# A helical minibinder against a DUF3788 domain-containing protein

The surface that the binder covered on its target, a bacterial DUF3788 domain-containing protein, consisted of a short helix and neighbouring loops, with aliphatic and acidic side chains lying close together. The structures and binding effects described here were all calculated, and only experiments could confirm them.

Target sequence: MEIRLLSEENVYPTNEVLEIILGESYVVFNEFIEIITNKNIGLGVEWRYYKDGKSWLCKVSLKKKTFFWLSVWDGYFKIGFYFAEKNSSEIENLDIANTIKEDFKVSKKIGKLIPLAISMNRKEQITDVLKIIEYKKNLK

Starting binder, 85 residues: SPSEEAQEAAAKLIKKGVKEFKKLRKKVQKLPSGDQGEKLKGLFKQAGVLIEILVERAKKNPSSRPSVAARIASIVRLLRRAMSQ

Structure prediction before any mutation:
Amino acid sequence: MEIRLLSEENVYPTNEVLEIILGESYVVFNEFIEIITNKNIGLGVEWRYYKDGKSWLCKVSLKKKTFFWLSVWDGYFKIGFYFAEKNSSEIENLDIANTIKEDFKVSKKIGKLIPLAISMNRKEQITDVLKIIEYKKNLK
Amino acid sequence: SPSEEAQEAAAKLIKKGVKEFKKLRKKVQKLPSGDQGEKLKGLFKQAGVLIEILVERAKKNPSSRPSVAARIASIVRLLRRAMSQ
Repeated sequence: MEIRLLSEENVYPTNEVLEIILGESYVVFNEFIEIITNKNIGLGVEWRYYKDGKSWLCKVSLKKKTFFWLSVWDGYFKIGFYFAEKNSSEIENLDIANTIKEDFKVSKKIGKLIPLAISMNRKEQITDVLKIIEYKKNLK
Repeated sequence: SPSEEAQEAAAKLIKKGVKEFKKLRKKVQKLPSGDQGEKLKGLFKQAGVLIEILVERAKKNPSSRPSVAARIASIVRLLRRAMSQ
């Protein structure tokens, strides 16, 4: 089981904290955040401390629509989307890495939602996440 | 053997990095209360948790020692940079 970091409510995830934890993946994180917050995509980011999971997560949204949560781990960050079961077949058709689709197929439902998780440590992975963001942006 | 020599050298570097971390932490603990002091104390608390995880990894898996040593050295460099700001 991976060990949760950013667990102290009084230690905000500043750039200095994130760089130490993410290490070489910090540059991937910064590039990702710059891309999704750019005017072309326009997502907002907000760090929140979640007491039930005892960790800081970054909530990523546009207006009232939540796109995903981002968590920080030793040397990587994890992006968590949630989709309704009815969207499963369309996700299979996205031009994204098969490993993401395979993980999604075996993902356990939480209520009526299915988590789609991506562990990020390489810049090449950003393109796939952008495709998933675009898909979610077009959902009603 | 060369592999054992590399692992032993990495173990010495890990001990050196942990010692340097503790020296820096001691200086930060003496800082007066305030925005910068509390930021640095929080940063060192998070770095300490990560360093403990890395040290345990190196104990359980000696082949991980070189990467752990490099990671701890990198953390110490970042902490020094933060202290100088």

The binder's second and third helices met the target around Ile20, part of a hydrophobic patch that included Val11, Val17 and Ile21. Nearby lay the target's acidic Glu8, Glu16, Glu19 and Asp74. Each candidate carried one swap in the binder and was compared with the baseline, the best design up to that point.

## The surface around target Ile20

The first candidate carried p.Leu79Met in helix 3, where leucine had rested against target Ile20. The swap left the design a far weaker predicted binder and was dropped. Methionine still touched Ile20, so the contacts did not explain the size of the loss, although a flexible, unbranched chain may have fitted less snugly.

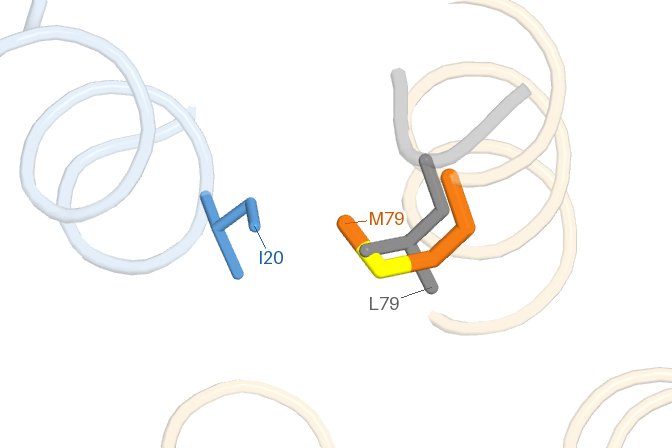
The p.Leu79Met swap, with the old side chain in gray, the new one in orange and target Ile20 in blue. Dashes in these pictures mark polar contacts in a single prediction; the text follows the consensus of the predictions, so the two can differ.

In helix 2, p.Leu43Phe replaced a leucine that lay across target Glu16, Val17 and Ile20. Swapping in phenylalanine was predicted to make a much weaker binder of the target, and leucine stayed. The candidate could not be placed reliably on the target, perhaps because the rigid ring was too bulky for this site.

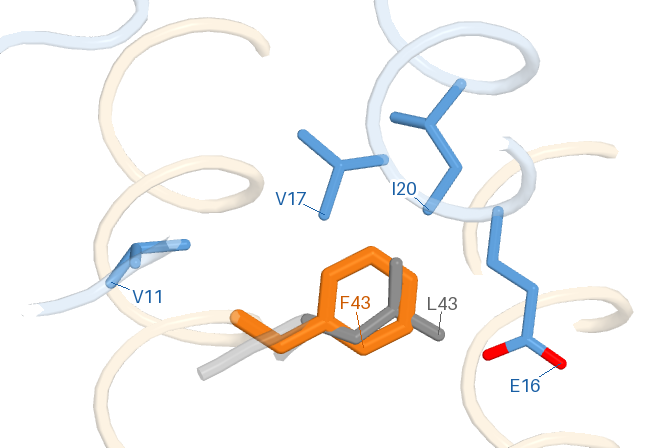
The p.Leu43Phe swap beside target Val11, Glu16, Val17 and Ile20.

## The target's loops and the edge of its helix

Binder Ile53, in helix 2, touched target Ile3 before it was changed to tryptophan. For p.Ile53Trp, computed binding held about steady, and the baseline stood. The indole kept Ile3 and reached target Asp74, while binder Ala47 lost contact with target Ile20. The gain and the loss may have cancelled.

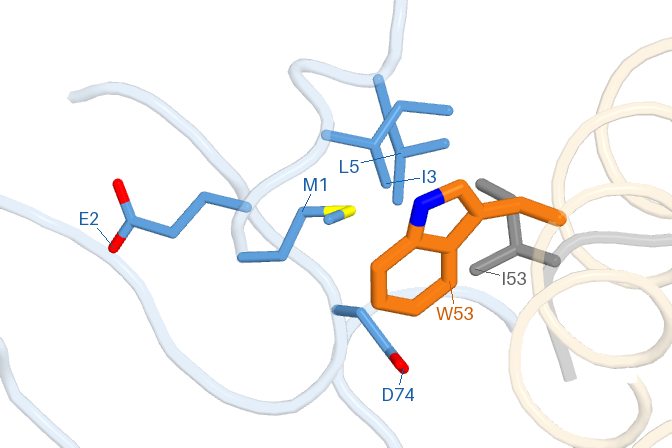
The p.Ile53Trp swap near target Ile3, Leu5 and Asp74.

The p.Arg57Glu swap reversed the charge of a helix 2 residue that had formed a salt bridge with target Asp74. It compromised predicted affinity and was set aside. Glutamate found no lasting partner on the target, and its negative charge was probably unwelcome so near the aspartate.

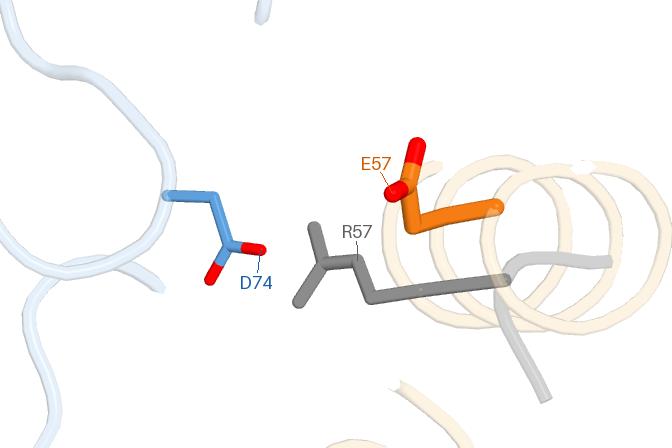
The p.Arg57Glu swap opposite target Asp74.

With p.Gln46Trp, a large aromatic group replaced a helix 2 glutamine that had lain against target Val11 and Val17. What this did to modelled binding, relative to the baseline, was essentially nothing, and it was not kept. Tryptophan hydrogen-bonded to the backbone of target Leu5 and spread over Val11, Val17, Ile20 and Ile21, but the binder shifted. Its Leu43 left target Glu16, Val17 and Ile20 for Val11, its Glu38 gained a backbone hydrogen bond with target Asn10, and its Ser74 met target Ile20. The new contacts apparently only made up for those surrendered.

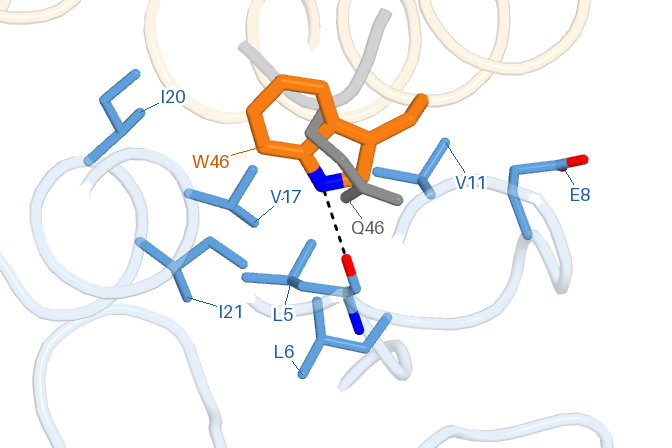
The p.Gln46Trp swap among target Leu5, Val11, Val17, Ile20 and Ile21.

Another candidate put methionine in place of binder Ile53, the neighbour of target Ile3. With p.Ile53Met, affinity was expected to stay put, and isoleucine remained. Methionine touched target Leu5 as well as Ile3. As with tryptophan at this position, extra reach seemed to be worth little.

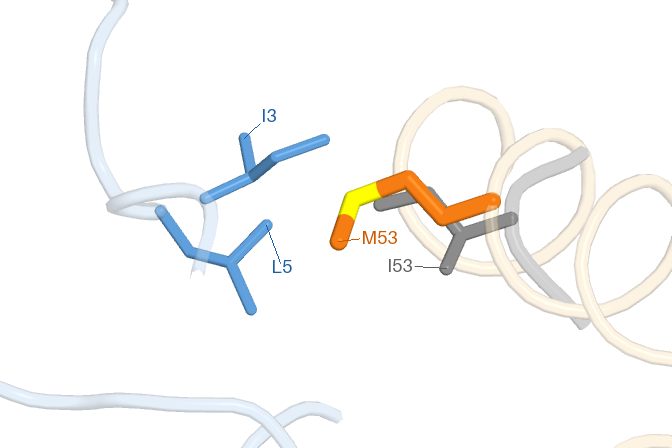
The p.Ile53Met swap next to target Ile3 and Leu5.

The p.Gln46Ala swap cut the glutamine facing target Val11 and Val17 back to a methyl group. It left the design a stronger predicted binder, and this candidate became the baseline. Alanine only grazed the valines, while binder Lys45 came to lie against target Val11. Removing a polar amide from a hydrophobic surface may have avoided the cost of stripping away its water, and the small replacement may have let the helix settle.

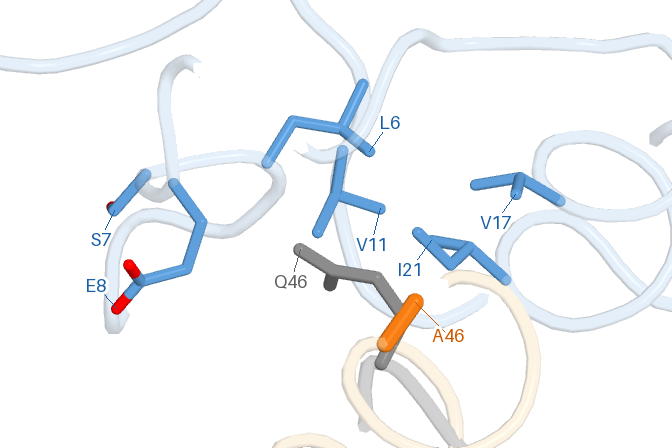
The p.Gln46Ala swap facing target Glu8, Val11, Val17 and Ile21.

## The loop from target Glu8 to Val11

The p.Lys45Gln swap neutralized a helix 2 lysine that lay along target Glu8 and Val11 and formed a salt bridge with the glutamate. Swapping in glutamine gave an equally good binder in the prediction, so lysine was retained. Glutamine touched the same residues and hydrogen-bonded to Glu8, which suggested that a full charge was dispensable here.

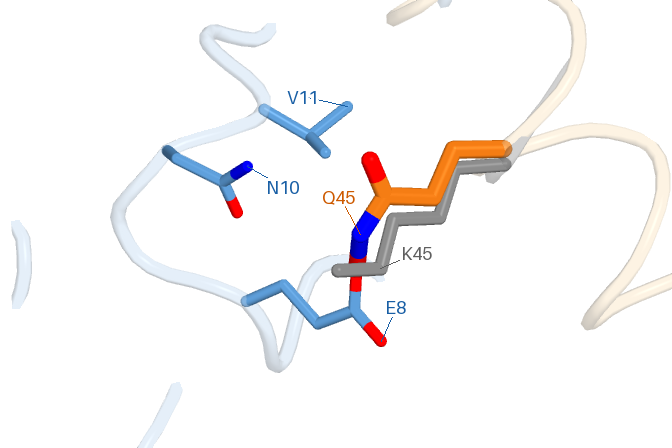
The p.Lys45Gln swap alongside target Glu8, Asn10 and Val11.

One helical turn earlier, lysine replaced binder Gly42, which had only brushed target Val11. For p.Gly42Lys, predicted binding was about level, and the baseline did not change. Lysine lay against target Asn10 and hydrogen-bonded to its backbone, a gain possibly offset by the cost of holding a long side chain still.

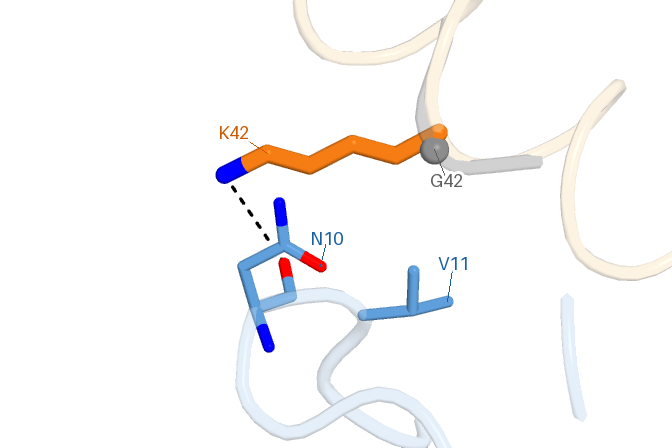
The p.Gly42Lys swap near target Asn10 and Val11.

The p.Lys45Gly swap removed the side chain that had paired with target Glu8 and covered Val11. It compromised computed affinity and was discarded. Glycine made no persistent contact with the target, and it also tends to destabilize helices. Since glutamine had been tolerated, the position probably needed a helix-compatible side chain long enough to reach the loop.

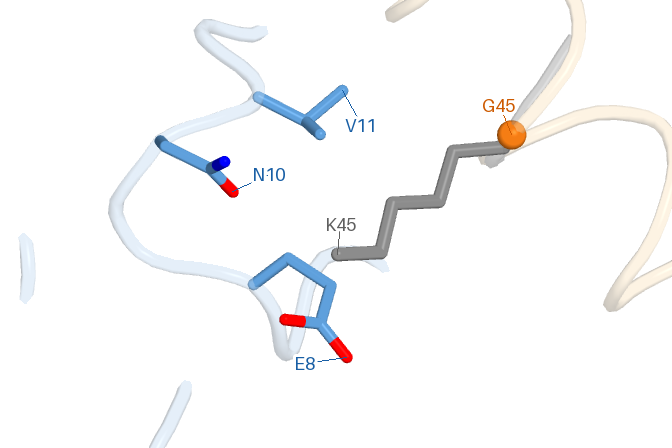
The p.Lys45Gly swap with target Glu8, Asn10 and Val11.

## The hydrophobic patch and its acidic borders

The p.Ala46Ile swap enlarged the alanine that sat lightly over target Val11 and Val17. Its effect on predicted binding, relative to the baseline, was negligible, and alanine stayed. Isoleucine engaged both valines and target Ile21. Elsewhere, however, binder Lys39 lost its salt bridge to target Glu16, and binder Lys45 and Ala47 parted from target Val11 and Ile20, respectively. Better local packing seemed to come at the expense of neighbouring contacts.

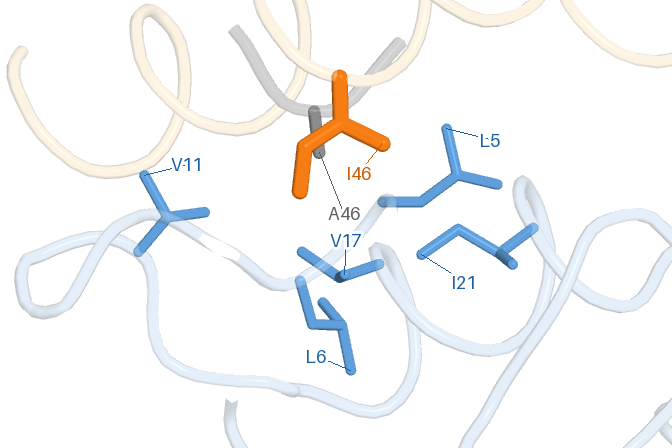
The p.Ala46Ile swap over target Val11, Val17 and Ile21.

Binder Arg57, the salt-bridge partner of target Asp74, was next exchanged for valine. With p.Arg57Val, affinity was expected to fall sharply, and arginine was kept. Valine held no stable contact with the target. Both replacements at this position had broken the bridge, the likely common cause of their losses. The contacts did not show why valine's loss was so large, though its poor helix propensity may have contributed.

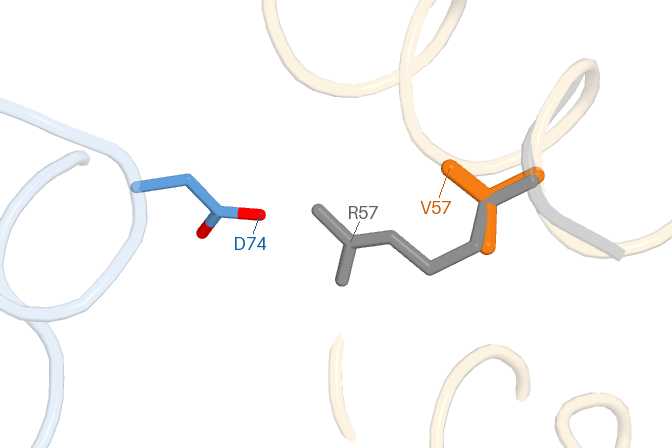
The p.Arg57Val swap across from target Asp74.

The p.Leu43Met swap put an unbranched chain where leucine had spanned target Glu16, Val17 and Ile20. It left the design a weaker binder in the model and was not carried forward. Methionine kept Glu16 and Ile20 but missed Val17. Binder Lys39 gained packing against target Glu16, whereas binder Leu79 lost touch with target Ile20. Hydrophobicity alone apparently could not substitute for leucine's shape.

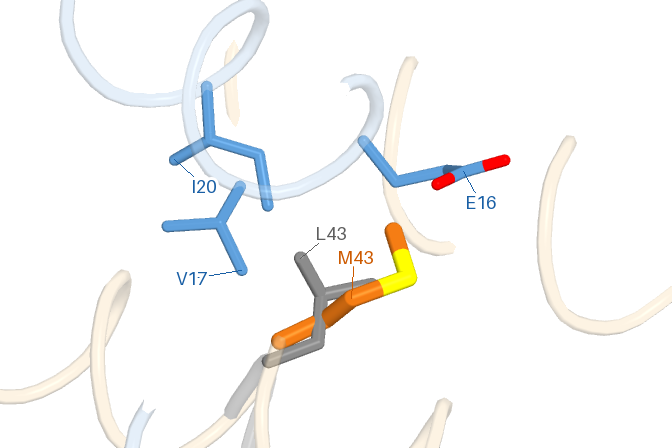
The p.Leu43Met swap against target Glu16, Val17 and Ile20.

Further along helix 2, p.Leu50Ser shortened a leucine that touched target Ile20 and Asp74. Swapping in serine was predicted to give a weaker binder, and the baseline held. Serine scarcely reached target Leu5, Ile20 and Ile21. Binder Ile53 picked up target Asp74, but the bridge from binder Lys39 to target Glu16 disappeared. The small polar group probably left the hydrophobic patch poorly covered.

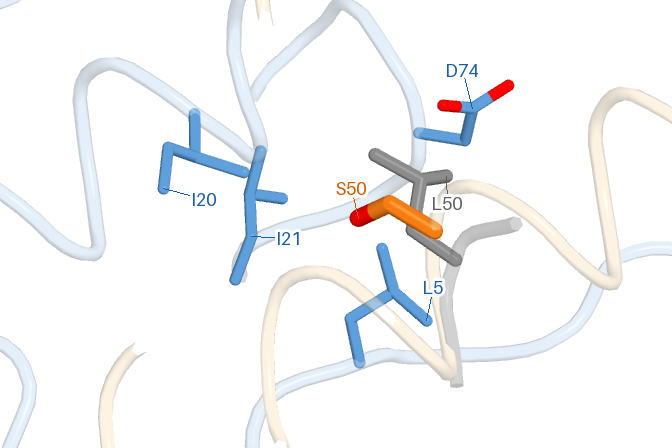
The p.Leu50Ser swap amid target Leu5, Ile20, Ile21 and Asp74.

Glutamine was then placed at binder position 43, where leucine contacted target Glu16, Val17 and Ile20. For p.Leu43Gln, computed binding was lower, and leucine again remained. Like methionine, glutamine kept Glu16 and Ile20 without reaching Val17, and binder Ala47 also came away from target Ile20. Together, the swaps at this position pointed to a site suited to leucine's size and forked tip.

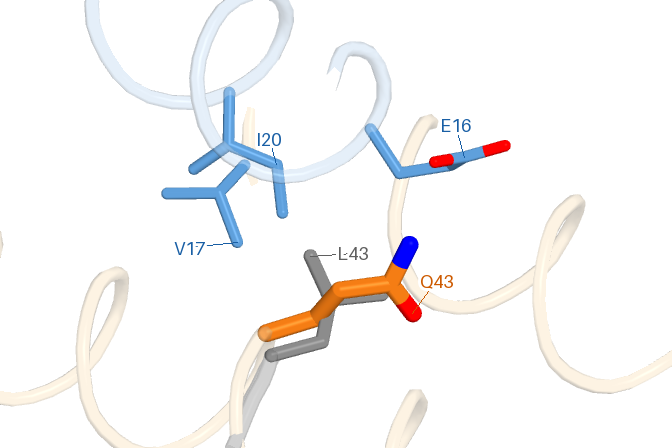
The p.Leu43Gln swap beside target Glu16, Val17 and Ile20.

The p.Lys39Arg swap preserved the positive charge of the helix 2 residue paired with target Glu16. It boosted predicted affinity and joined Ala46 in the baseline. Arginine maintained the salt bridge and also lay against the glutamate. Its broad guanidinium group, which can offer a carboxylate several hydrogen bonds, may have made a better-fitting pair.

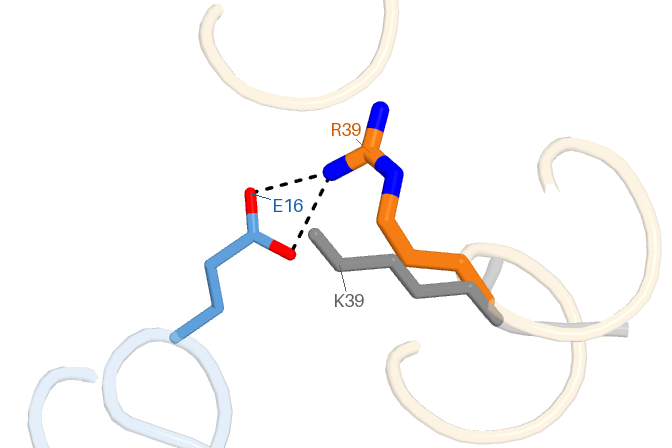
The p.Lys39Arg swap opposite target Glu16.

## Along the binder's third and second helices

The p.Ser64Thr swap added a methyl group to a helix 3 residue that had no regular contact with the target. Relative to the baseline, it did essentially nothing to modelled binding and was not adopted. Threonine likewise stayed clear of the target, presumably too distant to matter.

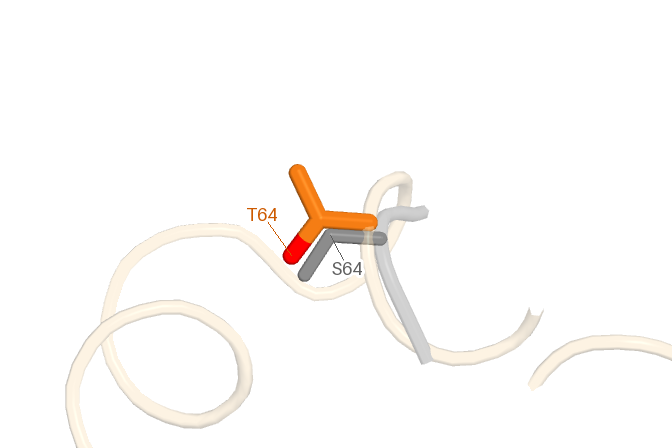
The p.Ser64Thr swap, with no target residue near enough to be drawn.

The p.Ala46Trp swap brought tryptophan back to position 46, where alanine now rested on target Val17. In this event, affinity was predicted to decrease steeply, and alanine was retained. Tryptophan again hydrogen-bonded to the backbone of target Leu5 and covered Val11, Val17, Ile20 and Ile21. The binder shifted as before, with its Glu38, Leu43 and Ser74 meeting target Asn10, Val11 and Ile20, respectively. Its Leu43 lost target Glu16 and Val17, and its Arg39 lost the bridge to Glu16. Tryptophan had earlier matched glutamine, but it now faced a better baseline and probably forfeited the benefits of both Ala46 and Arg39.

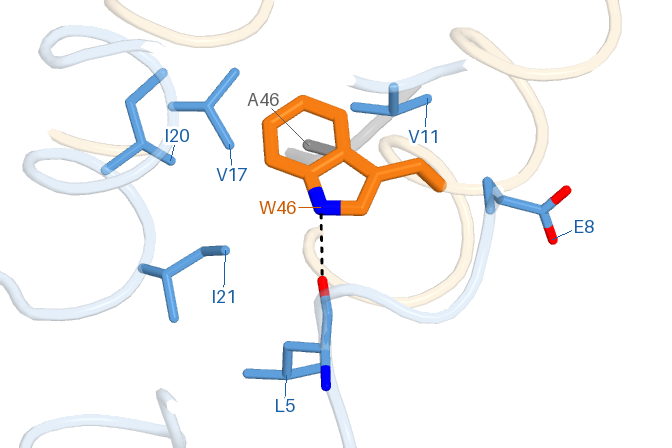
The p.Ala46Trp swap among target Leu5, Val11, Val17, Ile20 and Ile21.

In helix 2, p.Leu54Lys put a positive charge where leucine had made only glancing contact with target Asp74. The swap left the design a stronger predicted binder and was kept. Lysine lay against Asp74 and formed a salt bridge with it, joining binder Arg57 and Arg71. A basic side chain likely suited this acidic neighbour better than a hydrocarbon had.

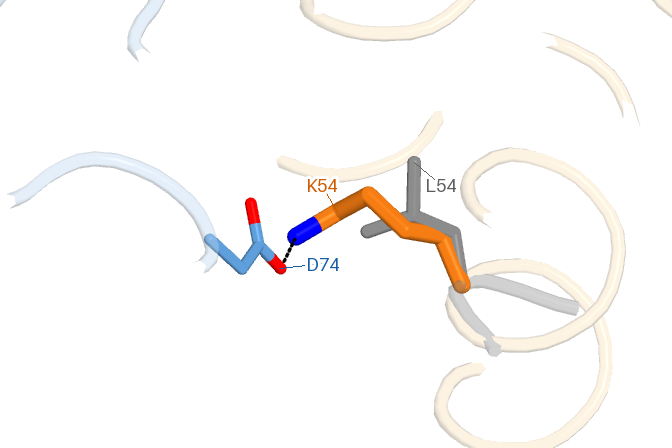
The p.Leu54Lys swap next to target Asp74.

## The interface as a whole

The best design combined p.Lys39Arg, p.Gln46Ala and p.Leu54Lys. It was predicted to bind far better than the starting design, and its interface was modelled with confidence.

Final binder: SPSEEAQEAAAKLIKKGVKEFKKLRKKVQKLPSGDQGERLKGLFKAAGVLIEIKVERAKKNPSSRPSVAARIASIVRLLRRAMSQ

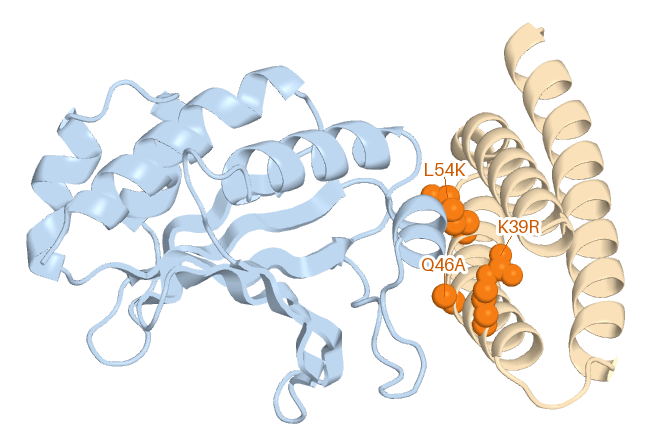
The final complex, with the target in pale blue, the binder in pale orange and the side chains changed from the start as orange spheres.

The predictions favored a closely fitted aliphatic centre over target Val17 and Ile20. Leucine at binder positions 43, 50 and 79 outperformed every replacement tried, and binder Ala47, Ile75 and Leu78, which were not varied, completed the packing around target Ile20. Binder position 46 was best served by a nonpolar residue of modest size, either alanine or isoleucine.

Around that centre, the predictions favored basic side chains facing the target's acids: binder Arg39 for target Glu16, and binder Lys54 and Arg57 for target Asp74. Binder Arg71 and Arg81 also bridged to target Asp74 and Glu19, respectively, although their contributions were not tested. At binder position 45, either lysine or glutamine reached the target's loop, and position 53 accepted several hydrophobic residues.

The changes to avoid, on these predictions, were reshaping or shrinking the central leucines, removing the positive charge at binder position 57, placing glycine at 45 and crowding 46 with tryptophan. Added contacts were not enough in themselves, and the swaps that raised predicted affinity all did so while leaving the rest of the interface in place.